# Antibody substitutions against human RBM26

The target is human RNA-binding protein 26 (RBM26): TKLELRKVPPELNNISKLNEHFSRFGTLVNLQVAYNGDPEGALIQFATYEEAKKAISSTEAVLNNRFIKVYWHRE

The starting antibody Fv, numbered sequentially along each chain: VH: QVQLQESGAGLVKPSETLSLTCGVAGGSFSNYFWSWIRQPPGKGLEWIGEIYHSGSTYYNPSLKSRVTISVDTSKSQFSLKLSSVTAADTAVYYCARSPFYSYTDTGWFDYWGQGTLVTVSS VL: DIQMTQSPSILSASVGDRVTITCRASQSIDSWLAWYQQKPGKAPTLVIYDASSLESGVPSRFSGTESGTEFTLTISSLQPDDFATYYCQQYDNKPLTFGQGTKLEIK

Backbone model:
């Protein structure tokens, strides 16, 4: 149920901006910016797998930047 | 098959605005980024910028203050305006398509227009 | 900006030769790299994407490999149709950038 973002511009890597994009796919139960000490990283957790699956399957670029990468979080 | 074709004036005077349109035939306009790329004669390729069908844009910082890219989805067209041109802007201008299949499946250019030479000369 | 440096600038080879063209990125770009072929007076055409994936319709004599920040395009048995200029392009981040090109000349 967790997604990991990479390459988020640090000046836009904030809870408000990321919530604006991701909350349309479901209920966010966790959102961490600068994840694991990476100022370009973030962690997004949805309440359900189906919500997370909808988010990662979207063709809508995060923050209008198609090079922000979205991965399934491992472990 | 998808076809892209550039059109516009081939000669532009210094300090004026270069203006081109790319017509897109075949295929979907959605889920693709539409780019302008230029190539000065005998030189390499420079990415100018891109637009999504929503109108969202990004411009190469090297050209940002002079570039406007726009889209007309009802006509399956997108356009380039480059203001305050100089001889350094003389190039073949290409429009190109870049898929956005997923957040990790995007960024290359799978279809290109034939290119159009724009000469900046007094 | 991510800089892409190609070598050599010009490569002369005979039909049947195995040739390699190198592209080096100024920072890590994972596998987010494409190779294009451009013939005189024509637009570039996609050869390789994702560093090593062959585009549909491209002959199997073309291949791509990567090691760290170095990317290589190989033509295993050069054909007359392969005379062209080759460009690499990174798509790890914006602005998208290209290598300066390698002109492959057939003797």
């Amino acid at each position: 149920t967790k997604l990991e973002l990479r390459k988020v511009p640090p000046e836009l890597n904030n809870i408000s901006k990321l919530n604006e994009h991701f909350s349309r796919f479901g209920t966010l139960v966790n959102l961490q910016v600068a994840y694991n000490g990476d100022p370009e990283g973030a962690l997004i957790q949805f309440a359900t797998y189906e919500e997370a699956k909808k988010a990662i399957s979207s063709t809508e670029a995060v923050l209008n930047n198609r090079f922000i990468k979205v991965y399934w979080h491992r472990e | 098959q998808v076809q892209l074709q550039e059109s516009g004036a081939g000669l532009v005077k210094p300090s004026e605005t270069l203006s081109l349109t790319c017509g897109v035939a075949g295929g979907s306009f959605s889920n693709y980024f539409w780019s302008w790329i230029r190539q000065p004669p005998g030189k390499g390729l420079e990415w100018i910028g891109e637009i999504y069908h929503s109108g969202s844009t990004y411009y190469n910082p090297s050209l940002k203050s002079r570039v406007t890219i726009s889209v007309d989805t009802s006509k399956s067209q997108f356009s380039l305006k480059l203001s305050s041109v100089t001889a350094a802007d003389t190039a073949v201008y290409y429009c190109a398509r870049s898929p956005f299949y997923s957040y990790t499946d995007t960024g290359w250019f799978d279809y290109w227009g034939q290119g159009t030479l724009v000469t900046v000369s007094s | 900006d991510i800089q892409m440096t190609q070598s050599p600038s010009i490569l002369s080879a005979s039909v049947g030769d195995r040739v390699t063209i190198t592209c080096r990125a100024s920072q890590s770009i994972d596998s987010w790299l494409a190779w294009y072929q451009q013939k005189p007076g024509k637009a570039p055409t996609l050869v390789i994407y994702d560093a090593s994936s062959l585009e549909s319709g491209v002959p199997s004599r073309f291949s791509g490999t990567e090691s760290g920040t170095e990317f290589t395009l190989t033509i295993s048995s050069l054909q007359p149709d392969d005379f062209a200029t080759y460009y690499c392009q990174q798509y790890d981040n914006k602005p998208l950038t290209f290598g300066q090109g390698t002109k492959l000349e057939i003797k």

Every structure, gain, loss and neutral result here is a computational estimate, not a measurement.

## Heavy-chain Phe33→Asp

Problem: What happens when this CDR-H1 ring gives way to an acid?

Solution: The mutant is a far poorer predicted binder. Phe33 rests against target Arg66. Aspartate could in principle pair with arginine, but no reliable pose emerges, suggesting that charge cannot replace the ring here.

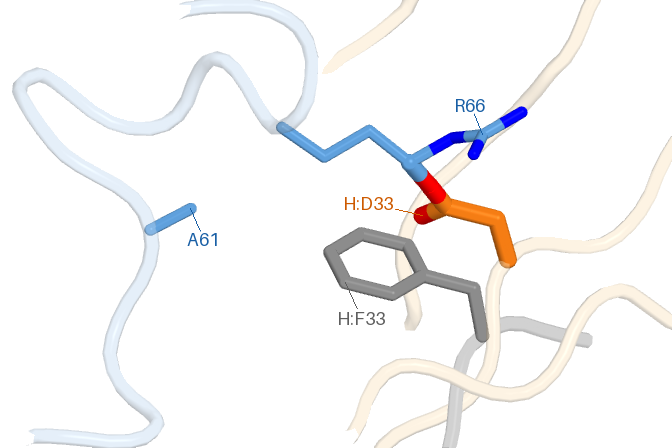
Heavy-chain Phe33→Asp, with the old side chain gray, the new one orange, and target Ala61 and Arg66 blue. The close-ups each come from a single predicted structure, whose polar contacts are dashed; some don't hold up in repeat predictions, and the text doesn't count them.

## Heavy-chain Phe33→His

Problem: How does histidine fare at the same position?

Solution: It is computed to be strongly unfavorable, and its placement is uncertain. A smaller, more polar ring may cover target Arg66 less well.

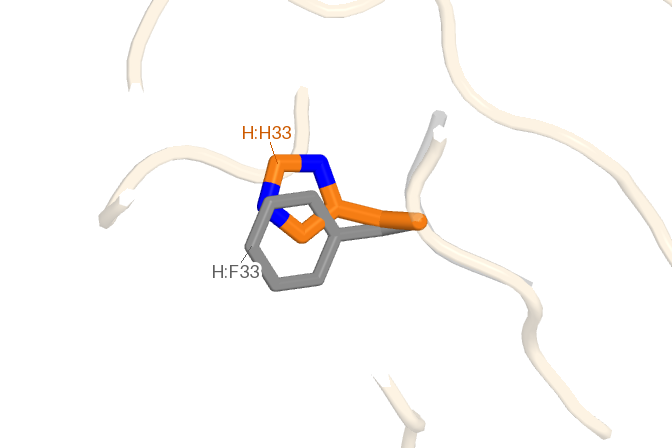
Heavy-chain Phe33→His, with the old binder laid onto the new pose.

## Heavy-chain Tyr103→His

Problem: What does histidine do at this CDR-H3 position?

Solution: It makes a poorer predicted binder. Tyr103 lies against target Ile56, Glu60, Ala61, Val62 and Val70 and hydrogen-bonds to the Glu60 backbone. Histidine probably cannot span that patch, though there is no dependable pose to check.

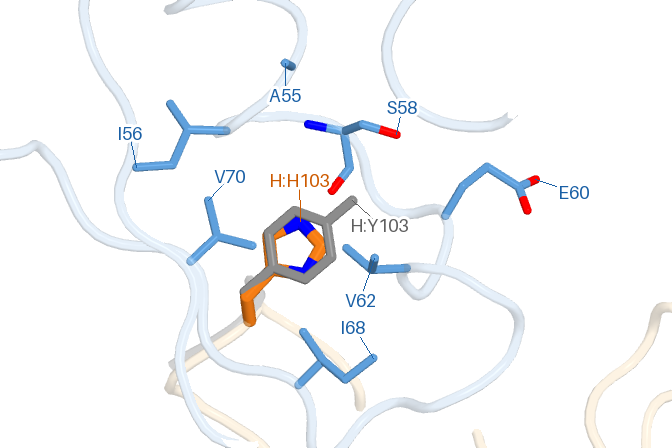
Heavy-chain Tyr103→His near target Ile56, Glu60, Val62 and Val70.

## Heavy-chain Phe33→Tyr

Problem: What follows from adding a hydroxyl to this CDR-H1 ring?

Solution: The mutant is a better predicted binder and becomes the working design. Tyr33 stays against target Arg66, and heavy-chain Tyr103 gains contact with target Lys69. A six-membered aromatic ring seems to suit the arginine, but the contacts show no direct role for the hydroxyl.

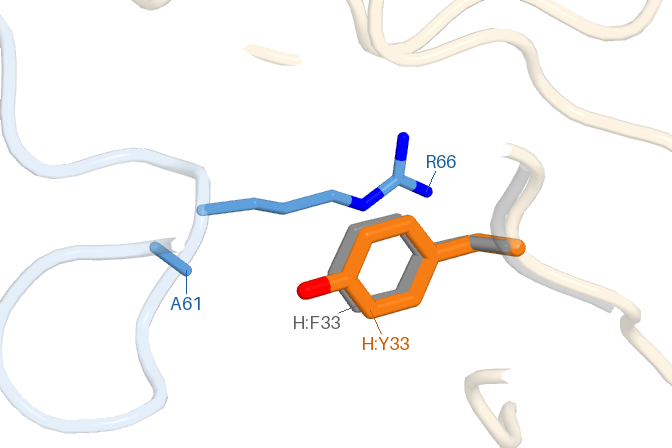
Heavy-chain Phe33→Tyr beside target Ala61 and Arg66.

## Heavy-chain Glu50→Val

Problem: How does a hydrophobic side chain compare with this CDR-H2 acid?

Solution: The substitution is computed to be highly unfavorable. Glu50 forms a salt bridge with target Arg66, which valine cannot do. The mutant has no trustworthy pose, plausibly because the arginine loses its countercharge.

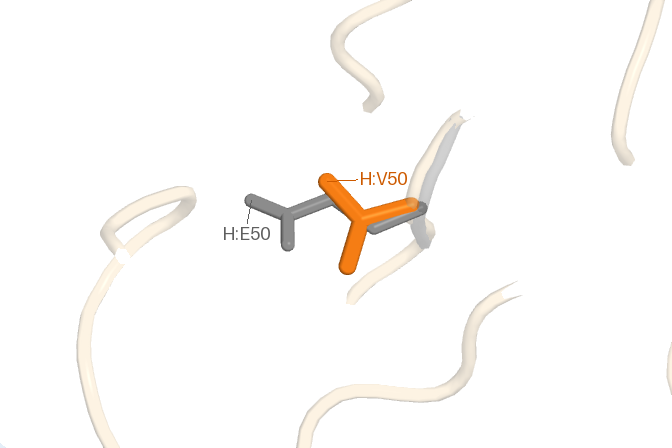
Heavy-chain Glu50→Val, with the old binder superimposed on the new pose.

## Heavy-chain Tyr103→Asn

Problem: What is the effect of a small amide here in CDR-H3?

Solution: The result is a poorer predicted binder. Asn103 hydrogen-bonds to the target backbone at Val62, Asn65, Arg66 and Ile68, but gives up tyrosine's contacts with target residues including His21, Ile56 and Glu60. Heavy-chain Asn31 and Tyr52 also lose their hydrogen bonds to target Thr59. The new bonds apparently do not repay these losses.

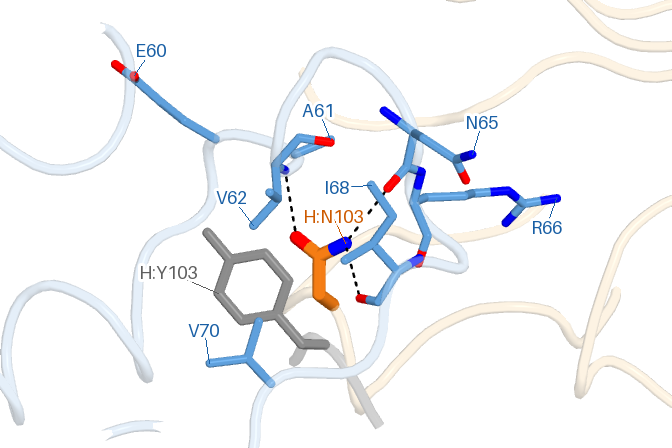
Heavy-chain Tyr103→Asn among target Val62, Asn65, Arg66 and Ile68.

## Heavy-chain Thr106→Lys

Problem: How does CDR-H3 respond to a long, positive side chain here?

Solution: Lysine gives a far poorer predicted binder. Thr106 hydrogen-bonds to target Arg66, whereas the mutant cannot be placed with confidence. Crowding and repulsion from the arginine are both plausible causes.

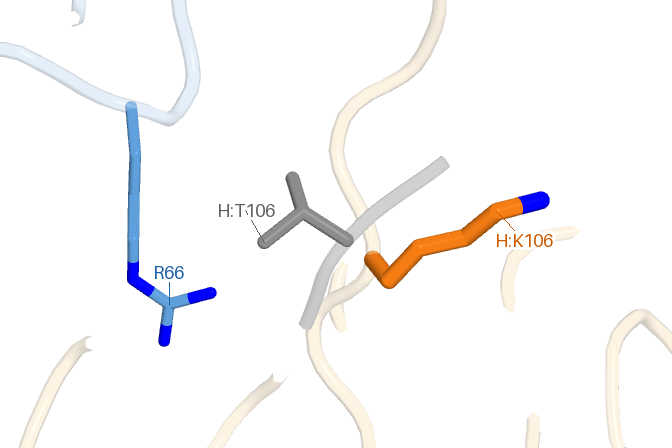
Heavy-chain Thr106→Lys beside target Arg66.

## Light-chain Asn93→Tyr

Problem: What does an aromatic ring do at this CDR-L3 position?

Solution: It is computed to be roughly neutral, so Asn93 stays. Asparagine only grazes target Asn65 and Phe67, while tyrosine meets target Lys7 and Glu40 and hydrogen-bonds to the latter. Light-chain Asp30 also gains a salt bridge to Lys7. Losses elsewhere, including hydrogen bonds to target Thr59 and His21, may offset the gains.

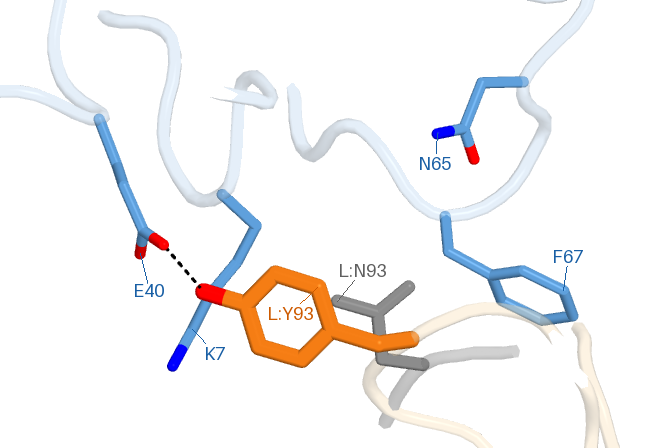
Light-chain Asn93→Tyr with target Lys7, Glu40, Asn65 and Phe67.

## Light-chain Asn93→Arg

Problem: What does arginine do in the same place?

Solution: This mutant is a far better predicted binder and becomes the working design. Arg93 replaces asparagine's glancing contacts with a salt bridge to target Glu40, despite the like charge of target Lys7 nearby. Light-chain Asp30 pairs with Lys7, and light-chain Tyr91 and heavy-chain Thr106 settle against target Phe67. The Asp30 and Thr106 contacts also appear with Tyr93, so pairing with Glu40 is the likelier source of the gain.

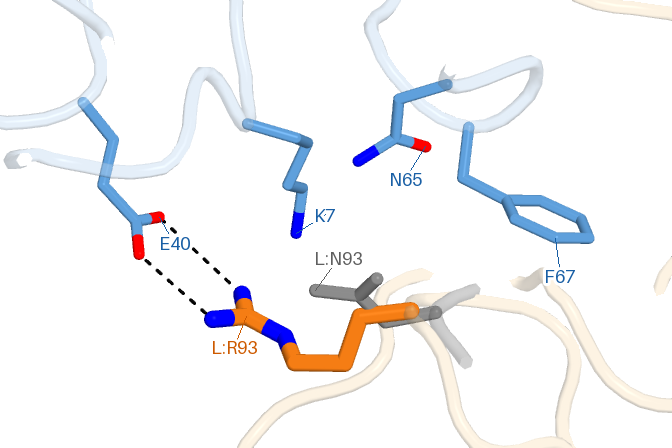
Light-chain Asn93→Arg with target Lys7, Glu40, Asn65 and Phe67.

## Heavy-chain Ser98→Trp

Problem: What happens when this small CDR-H3 residue becomes a large one?

Solution: The substitution is computed to be strongly unfavorable. Tryptophan presses against target Arg66 and Phe67 but loses serine's hydrogen bond to Arg66. Heavy-chain Asn31 and Tyr52 lose contacts with target Thr59, suggesting that the bulk disturbs the surrounding fit.

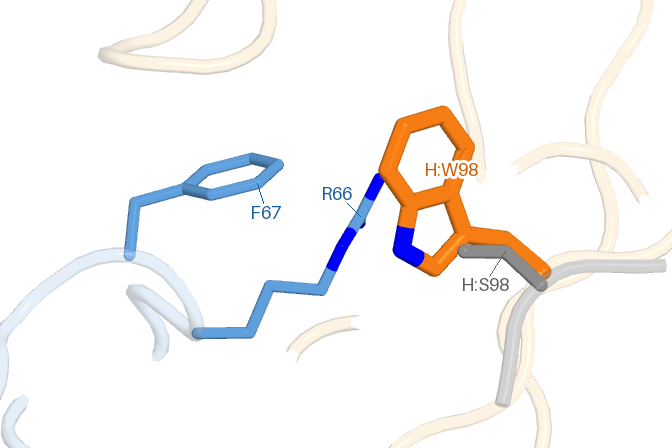
Heavy-chain Ser98→Trp beside target Arg66 and Phe67.

## Light-chain Lys94→Tyr

Problem: How does a ring compare with this CDR-L3 lysine?

Solution: Tyrosine is computed to be favorable and joins the working design. It keeps lysine's contacts with target Asn65 and Phe67 but drops a hydrogen bond to the target Asn64 backbone. Heavy-chain Tyr103 gains a backbone hydrogen bond to target Lys69. A rigid ring may suit Phe67 better than a flexible, charged chain does.

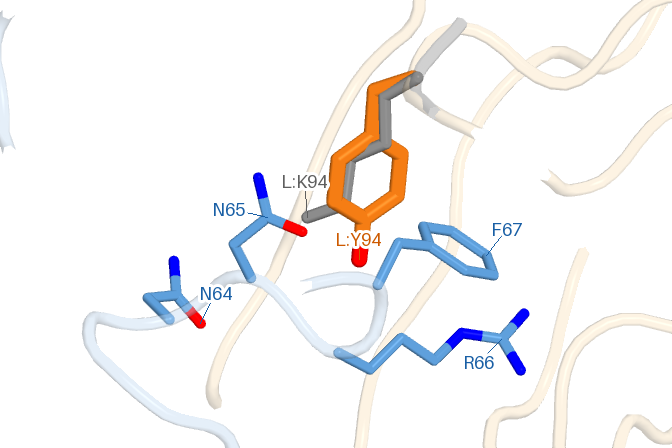
Light-chain Lys94→Tyr near target Asn64, Asn65 and Phe67.

## Light-chain Arg93→Lys

Problem: Does it matter which positive residue occupies this CDR-L3 position?

Solution: Predicted binding is about the same, and the working design keeps Arg93. Lysine also forms the salt bridge to target Glu40, supporting the inference that charge is what counts here.

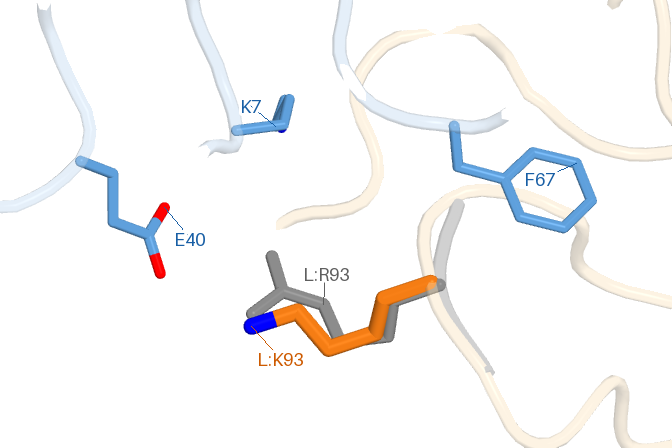
Light-chain Arg93→Lys with target Lys7, Glu40 and Phe67.

## Light-chain Leu96→Ile

Problem: What follows from moving the branch in this CDR-L3 side chain?

Solution: The substitution is computed to be about neutral, and Leu96 remains. Both isomers touch target Phe67, so either hydrophobic shape seems adequate, although heavy-chain Phe100 loses its packing against target Arg66, as does heavy-chain Thr106 against Phe67.

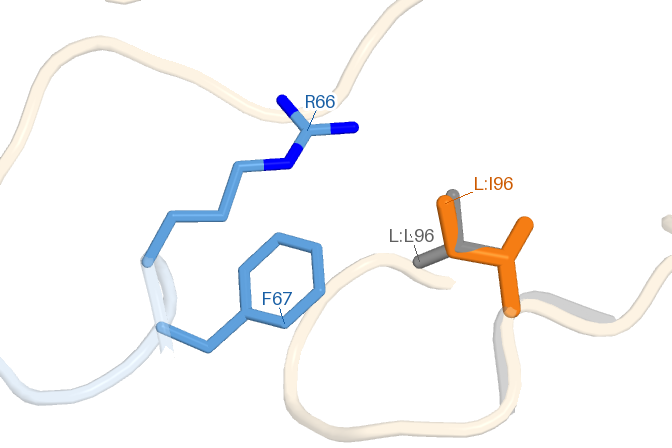
Light-chain Leu96→Ile beside target Arg66 and Phe67.

## Heavy-chain Tyr103→Trp

Problem: How does a larger aromatic fare at this CDR-H3 position?

Solution: The mutant is a poorer predicted binder, so Tyr103 stays. Tryptophan hydrogen-bonds to the target backbone at Ile56 instead of Glu60 and loses packing against target Ile56, Ser58 and Glu60. Heavy-chain Asn31 also parts from target Thr59. Tyrosine appears to match this patch in both size and hydroxyl placement.

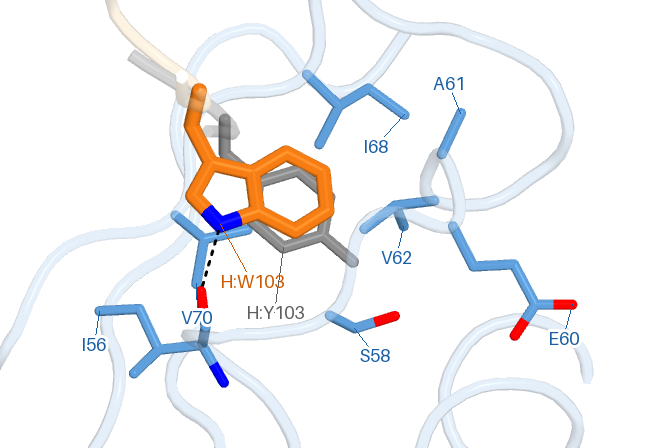
Heavy-chain Tyr103→Trp among target Ile56, Ser58, Glu60 and Val70.

## What RBM26 wants from a binder

The best design carries heavy-chain Phe33→Tyr with light-chain Asn93→Arg and Lys94→Tyr, and is a far better predicted binder than the start: VH: QVQLQESGAGLVKPSETLSLTCGVAGGSFSNYYWSWIRQPPGKGLEWIGEIYHSGSTYYNPSLKSRVTISVDTSKSQFSLKLSSVTAADTAVYYCARSPFYSYTDTGWFDYWGQGTLVTVSS VL: DIQMTQSPSILSASVGDRVTITCRASQSIDSWLAWYQQKPGKAPTLVIYDASSLESGVPSRFSGTESGTEFTLTISSLQPDDFATYYCQQYDRYPLTFGQGTKLEIK

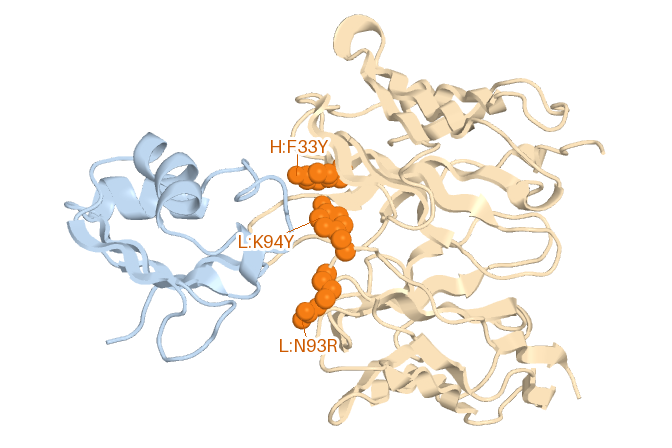
The final complex, with the target pale blue, the binder pale orange and the substituted side chains as orange spheres.

The predictions favor a close-fitting site around the target's loop residue Arg66, built from the heavy chain: tyrosine at 33, an acid at 50, and small hydroxyl-bearing residues at 98 and 106. They also favor tyrosine at heavy-chain 103, reaching across target Ile56, Glu60, Val62 and Val70. In the light chain, they favor a positive residue at 93 for target Glu40, with tyrosine at 94 and leucine or isoleucine at 96 against target Phe67.

The largest predicted losses come near Arg66, so avoid removing the six-membered ring or the acid there, or adding bulk or positive charge. Histidine, asparagine and tryptophan are also disfavored at heavy-chain 103, and new contacts alone do not ensure a better predicted binder.